# Interface mutations in an antibody Fv against Rmi1

The target is RecQ-mediated genome instability protein 1 (Rmi1) from Schizosaccharomyces pombe.

Target sequence: MNQTTTLSTELTELGVRVQNRWLQSLLDYLAKKHSTGANTTPQLVMQYLVASDIRESTTSEGAAPYIVSEQHNVRIENTMLLQIVRVREIGISIVNQLEYLNDLEELKKLKGQKVIRLVHDESGDEEQNDDDGLTEAQDAVQKGSELKKMCRLILEDSNGQRFWGLERKPIKGIQLSTKLGTKLLVKNVLVRRGVLMLDPNNTTILGGSIEEWDKDYFPKRLIEELKGELSKTKA

Starting Fv, numbered sequentially along each chain: VH: QITLKESGPTLVKPTQTLTLTCTFSGFSLSTYGVGVSWIRQPPGKALEWLALIYWDDDKYNNPSLKSRLTVTKDTSKNQVVLTMTNMDPVDTATYYCAREYYGSKGWYAFDIWGQGTLVTVSS VL: DIQMTQSPSSLSTSVGDRVTITCRASQDIRNYLAWYQQKPGKAPKLLIYAASSLQSGVASRFSGSGSGTDFTFTISSLQPEDVATYFCQQYDSYPYTFGQGTKLEIK

The predicted pose of the binder on its target:
Amino acid sequence: MNQTTTLSTELTELGVRVQNRWLQSLLDYLAKKHSTGANTTPQLVMQYLVASDIRESTTSEGAAPYIVSEQHNVRIENTMLLQIVRVREIGISIVNQLEYLNDLEELKKLKGQKVIRLVHDESGDEEQNDDDGLTEAQDAVQKGSELKKMCRLILEDSNGQRFWGLERKPIKGIQLSTKLGTKLLVKNVLVRRGVLMLDPNNTTILGGSIEEWDKDYFPKRLIEELKGELSKTKA
Amino acid sequence: QITLKESGPTLVKPTQTLTLTCTFSGFSLSTYGVGVSWIRQPPGKALEWLALIYWDDDKYNNPSLKSRLTVTKDTSKNQVVLTMTNMDPVDTATYYCAREYYGSKGWYAFDIWGQGTLVTVSS
Amino acid sequence: DIQMTQSPSSLSTSVGDRVTITCRASQDIRNYLAWYQQKPGKAPKLLIYAASSLQSGVASRFSGSGSGTDFTFTISSLQPEDVATYFCQQYDSYPYTFGQGTKLEIK
């Protein structure tokens, strides 16, 4: 009871308003699991919270309301706790994105297989050529593994309300491979035409995911979704 | 989708050691809040909880069977293994593995169960 | 160990009837009680957790209530597919313990 109030206060100071029943059940679970009765910290609570669906674990009660829809050049000074529903790269064509994602899939297959050299100027004992091939493949993946120019996000709050977010400047940790359900704190954000204008100064990545959303998503289901979006835009 | 499946011998002689493997898919034991339990059910009787292993390798055995039970995991193979020593005909039961989960709506009990495997102990 | 006592041990009633099953714990288990449905030859299926919370994908005719030591499971309108044995389980303390079960049949 007192521990719950203290933790809830500390988390609220960080911009995270937990549901009291969710927090109490977490404390009961941890007390049972850890027979020593070790003190629970806000950091430990965050480990469980970032893996949750914030519609179930958090609340907007006691927070100042915010309005995003149809707003233009309005700044939301409040902290918003949001979870990522979808990530889309909008500065690179869907065709190029699909090529990149398919190359990642092929590279994973090569890492699982030993490449045998077949080129004549590379004899059967061409370890440096095999290493050079793997190194070149690794360099290509490394250079293209974070294909990124400008992401648009679908974001969701504790109430299940969804918002468009546009990445104005690159935010480290936001890319096609970002896990679905990743938690963000967004502070002092500019809204333009109903869109949250995100940048590294107003966005903090807390991490996490939602298991049900993210399972087998990147890259396989993302490829399927992008193919569907491409077919809708063709003439 | 999340699945668990029990495997191992279906017939064991008294005094032998039983080894059962739970193989699961659709979740990982590296996830905070995940545990896997072994539960058994003698024919026509109530369920009895045997052992539990958590993602961080914390382990708990039913005290009535503690010296007979060992539970281990292999996170990379998505497997949990139960070893039960000195089997007796009274240990004849269907053995289940089940997931315990702390998640979005709080503390679930056993939200997903395997199909179970009948282990008969007789001479 | 915490003993879980279910009542009744068996119940026979008609489709459309309200079904009530009770479970009593030998000591306070707060609200950490689950209800399971088990059909012959099948694994248990979680219906209710935390005494009153409905598991995802479970029909809304199932409900639970109670806290402390006395708990109630209800089927608001019995359907033919609800023929099964129902168990309560406490998960407040190790070892986890189960009720003896209630066999539900249709007249």

All structures and binding effects described here are computed, not measured.

## The surface around target residues 22 to 35 and its margins

Step 1 mutates V to M at VH position 34, and predicted affinity stays about level. The valine has no stable target contact, and the longer methionine only grazes target E211. The starting design remains the current lead.

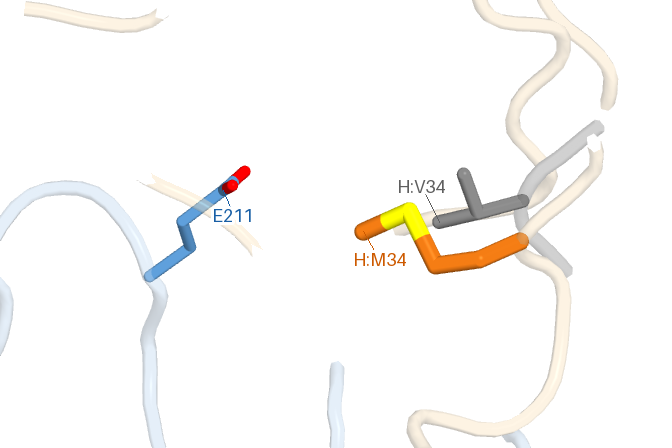
V to M at VH position 34 beside target E211, with the old side chain gray, the new one orange and target residues blue. Each close-up shows one of several predicted models, with close polar atoms joined by dashes; some don't hold up in repeat predictions, and the text doesn't count them.

Under step 2, D to N at VL position 92, the modelled interaction is essentially unaffected, and the mutation is dropped. Either residue only brushes target K32, which suggests that charge matters little this far out.

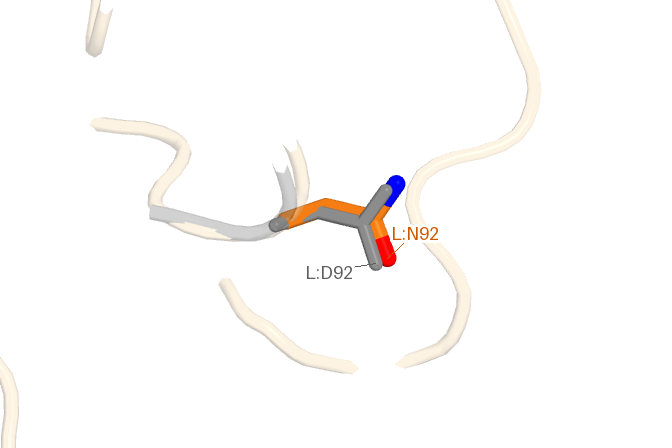
D to N at VL position 92, with no target residue near enough to draw.

The step 3 variant, D to Q at VH position 58 with G to I at VH position 106, outperforms the current lead in predicted binding and replaces it. VH Q58 trades a salt bridge to target K33 for a hydrogen bond. VH I106 rests against target W22 and S25, which glycine hardly reaches. The added packing may outweigh the lost charge pair, although neither mutation is tested alone.

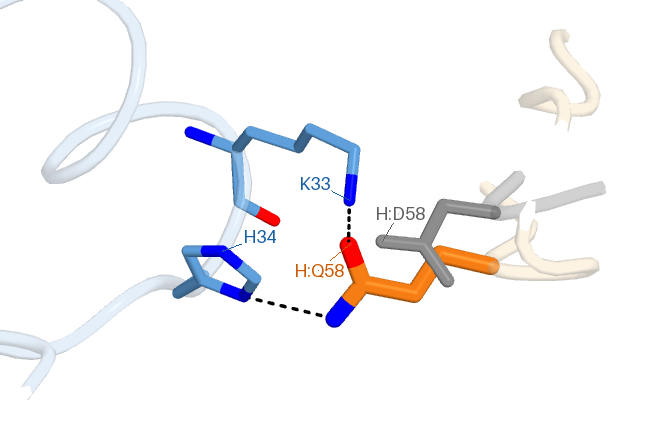
D to Q at VH position 58, with target K33 and H34.

Step 4 combines Y to S at VH position 32, Y to I at VH position 54, Q to N at VH position 58 and Y to N at VL position 32. Predicted binding suffers, and the set is discarded. VH S32 still reaches target Q47 and Y48 but loses L44, while VH I54 keeps target K33 but loses Y29. VH N58 bonds to the backbone of target K33, and VL N32 gives up both packing and a hydrogen bond with target D28. Removing three aromatic rings plausibly leaves the target helices less well covered.

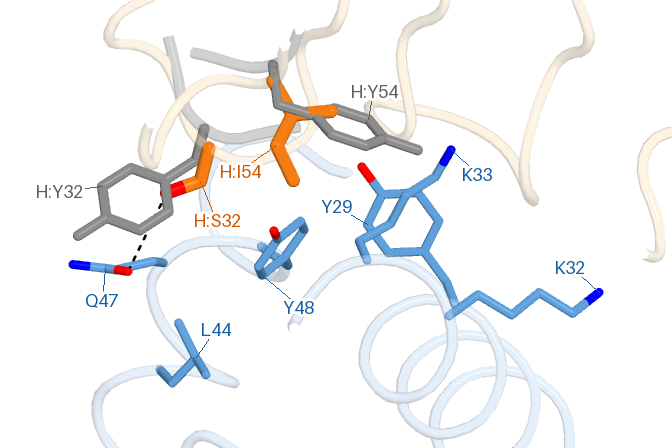
Y to S at VH position 32 and Y to I at VH position 54, with target Y29, K32, K33, L44, Q47 and Y48.

Step 5, W to K at VH position 107 with R to N at VL position 30, appears to impair predicted binding severely and is not kept. In the current lead, VH W107 lies against target D28, Y29 and K32, and VL R30 forms a salt bridge with target D28. The variant cannot be placed reliably, so its contacts are unknown. Losing the indole, bringing a lysine near target K32 and removing the charge pair could each contribute.

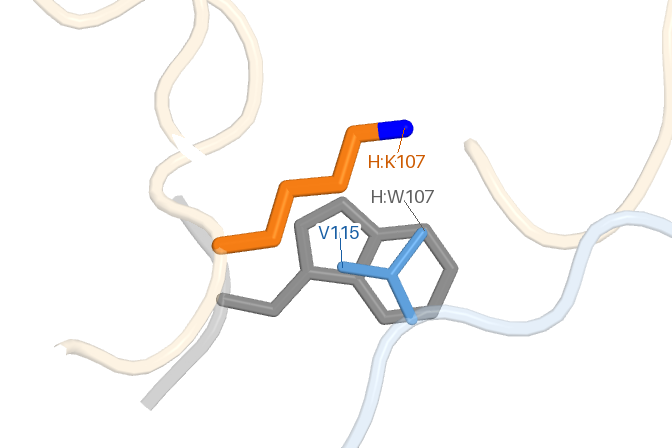
W to K at VH position 107, with the old binder laid onto the new pose and target V115 drawn.

Step 6 makes the mutations L to S at VH position 52, Q to D at VH position 58, I to G at VH position 106 and A to Y at VL position 50. With these, the complex is expected to form more readily, and the variant becomes the current lead. VH D58 regains its salt bridge to target K33 and bonds to the backbone of target H34 and S35. VH G106 gives up the isoleucine's packing, while VL Y50 meets target R21, which alanine does not reach.

Because step 3 is now undone, only VH S52 and VL Y50 distinguish this design from the start. VH position 52 has no stable target contact as either residue, so any effect there is presumably indirect.

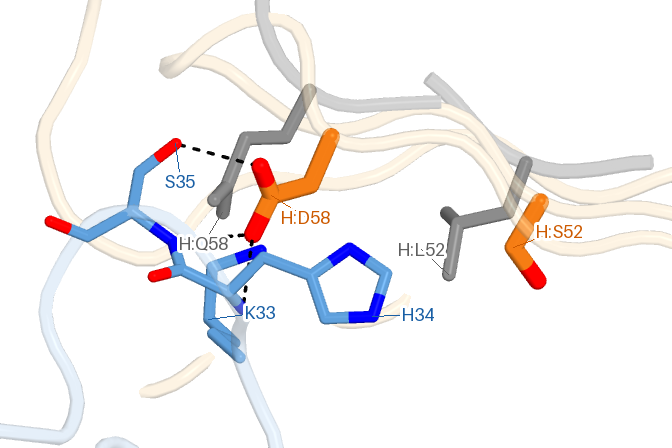
Q to D at VH position 58 and L to S at VH position 52, with target K33, H34 and S35.

## CDR-L2 and the CDR-H2 region

Step 7 pairs N to S at VH position 62 with S to R at VL position 53, giving about the same predicted affinity and leaving the lead unchanged. VH position 62, in the framework, has no lasting target contact before or after. VL S53 only skims target R21, whereas arginine forms a salt bridge with target E56. It also lies near the like charge of target R21, which may cancel the benefit.

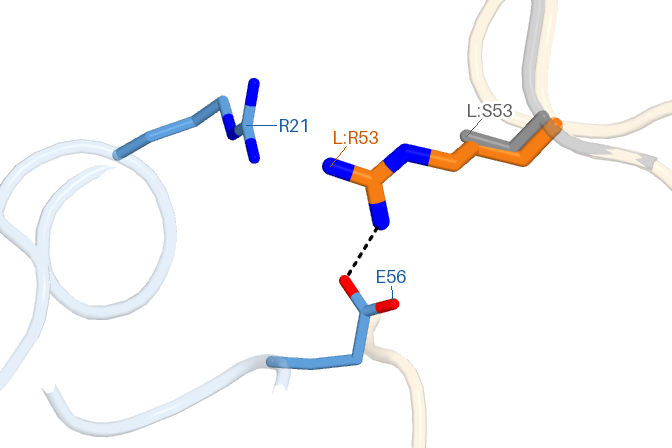
S to R at VL position 53, with target R21 and E56.

Under step 8, S to R at VL position 53 alone, the computed interaction is again largely unaffected, and the lead stands. The same attraction and repulsion recur, suggesting that VH S62 contributes little in step 7.

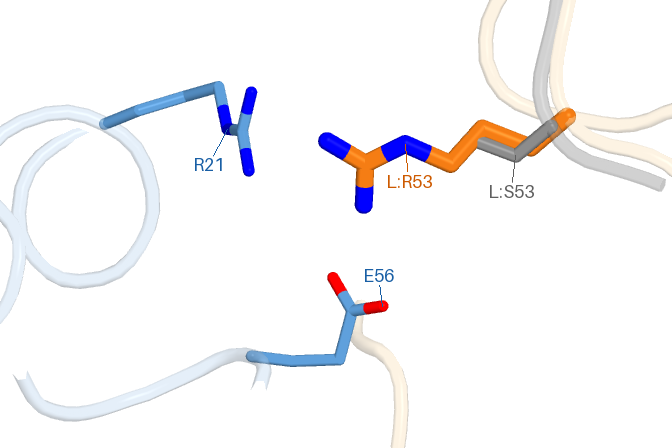
The single mutation S to R at VL position 53, with target R21 and E56.

Step 9 combines N to S at VH position 62, Y to A at VL position 50 and S to R at VL position 53. Its predicted binding surpasses that of the current lead, and all three mutations are carried forward. VL A50 loses the contact with target R21, but VL R53 now pairs with target E56 without lying close to that arginine. Only VL position 50 differs from step 7, so the gain depends on removing the tyrosine in this background. The smaller residue may give the two arginines room to separate.

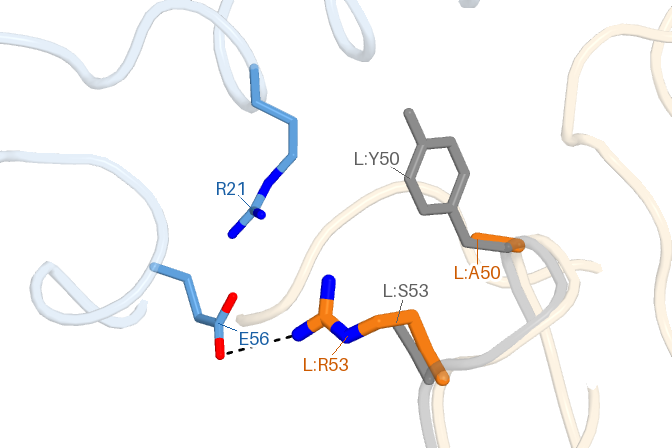
S to R at VL position 53 and Y to A at VL position 50, with target R21 and E56.

As for step 10, N to Y at VH position 61, modelled binding is about the same, and the mutation is not retained. Neither side chain engages the target steadily, so the ring seems to have nothing to add.

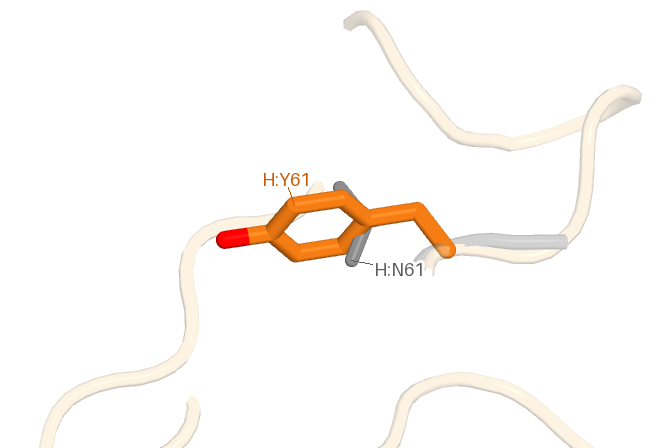
N to Y at VH position 61, with no target residue near enough to draw.

Step 11, D to N at VH position 56 with S to N at VH position 62, appears to have little effect on predicted binding and is set aside. VH N56 bonds to the backbone of target K33, replacing a salt bridge to that lysine and a hydrogen bond to target S35. VH D58 also loses its bridge to target K33, but VH E100 gains one, perhaps compensating. VH position 62 stays out of contact.

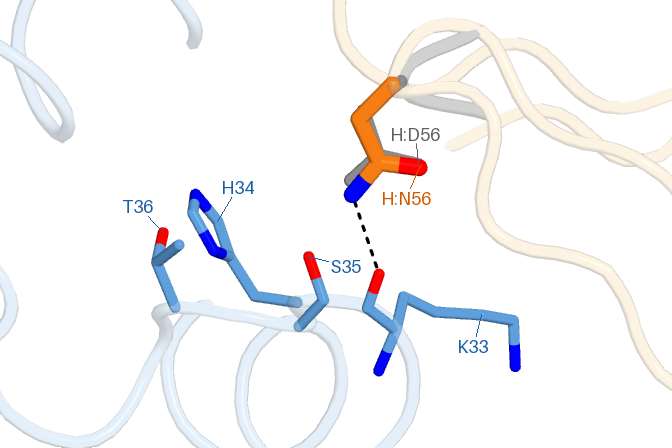
D to N at VH position 56, with target K33, H34, S35 and T36.

If the binder undergoes S to N at VH position 62 and A to K at VL position 50, as in step 12, its complex is expected to form slightly less readily. The lead is therefore retained. VL K50, unlike alanine, hydrogen-bonds to target S25, but VH Y102 loses its own bond to that serine. Since VH position 62 seems to matter little elsewhere, the lysine is the likelier cause.

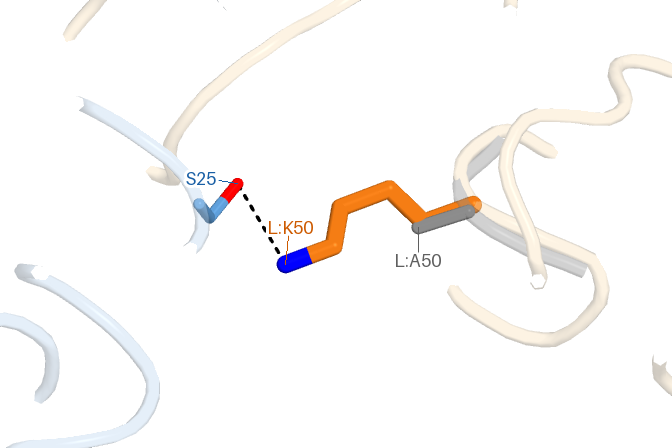
A to K at VL position 50, with target S25.

## CDR-H3 and the target helices

Step 13 introduces Y to F at VH position 102, S to L at VH position 104 and Y to E at VL position 94. The result is a loss of predicted affinity, and none is kept. VH F102 preserves the ring's packing but loses hydrogen bonds to target S25 and the backbone of target W22 and L26. VH L104 exchanges a hydrogen bond to target E212 for packing against target I210 and E212. VL E94 turns a hydrogen bond with target K32 into a salt bridge. The lost hydroxyl bonds may outweigh these additions, though the three effects cannot be separated.

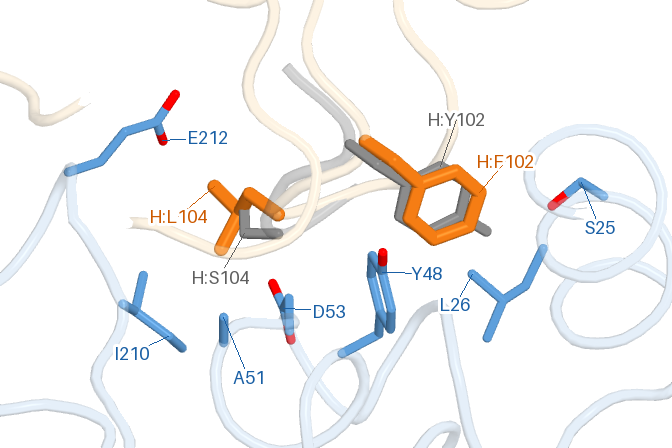
Y to F at VH position 102 and S to L at VH position 104, with target S25, L26, Y48, A51, D53, I210 and E212.

Under step 14, comprising D to L at VH position 56, Y to R at VH position 102 and S to H at VH position 104, interaction is predicted to be strongly disfavoured. The variant is discarded, and its placement is too uncertain to assign contacts. Leucine cannot pair with target K33 as aspartate does, arginine probably fits poorly among target W22, L26, Y29 and Y48, and histidine may crowd the serine's site beside target S52 and D53.

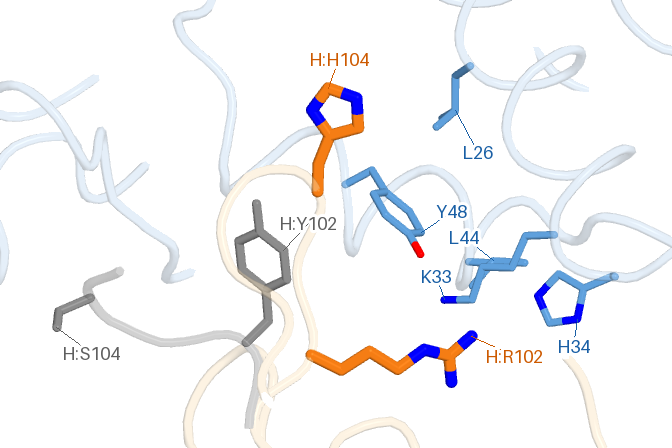
Y to R at VH position 102 and S to H at VH position 104, with the old binder laid onto the new pose and target L26, K33, H34, L44 and Y48 drawn.

## The whole interface

The best design comes from step 9 and is predicted to bind far better than the start. It carries L to S at VH position 52, N to S at VH position 62 and S to R at VL position 53.

Final sequence: VH: QITLKESGPTLVKPTQTLTLTCTFSGFSLSTYGVGVSWIRQPPGKALEWLASIYWDDDKYNSPSLKSRLTVTKDTSKNQVVLTMTNMDPVDTATYYCAREYYGSKGWYAFDIWGQGTLVTVSS VL: DIQMTQSPSSLSTSVGDRVTITCRASQDIRNYLAWYQQKPGKAPKLLIYAASRLQSGVASRFSGSGSGTDFTFTISSLQPEDVATYFCQQYDSYPYTFGQGTKLEIK

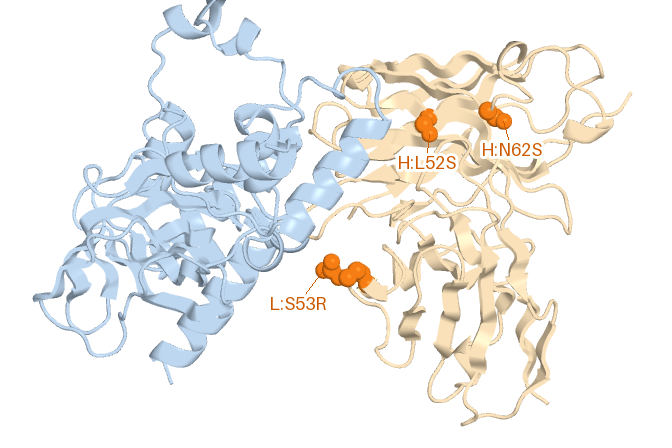
The final complex, with the target pale blue, the binder pale orange and side chains that differ from the start as orange spheres.

The predictions favour an aromatic centre, with VH Y102 supplying both ring and hydroxyl beside target W22, S25 and L26, and VH W107 covering target D28, Y29 and K32. Around it, they favour keeping the small, polar VH S104 and the tyrosines at VH positions 32 and 54 and VL positions 32 and 94, although this evidence comes from grouped mutations.

At the rim, the favoured design matches charges: VH D56 and D58 with target K33, VL R30 with target D28, and VL R53 with target E56. The aspartates can tolerate neutral polar replacements, while VL R53 does best with a small residue at VL position 50. The predictions argue against pairing it with a bulky or basic residue there, stripping contacting tyrosines, or replacing the central aromatics with positive charges.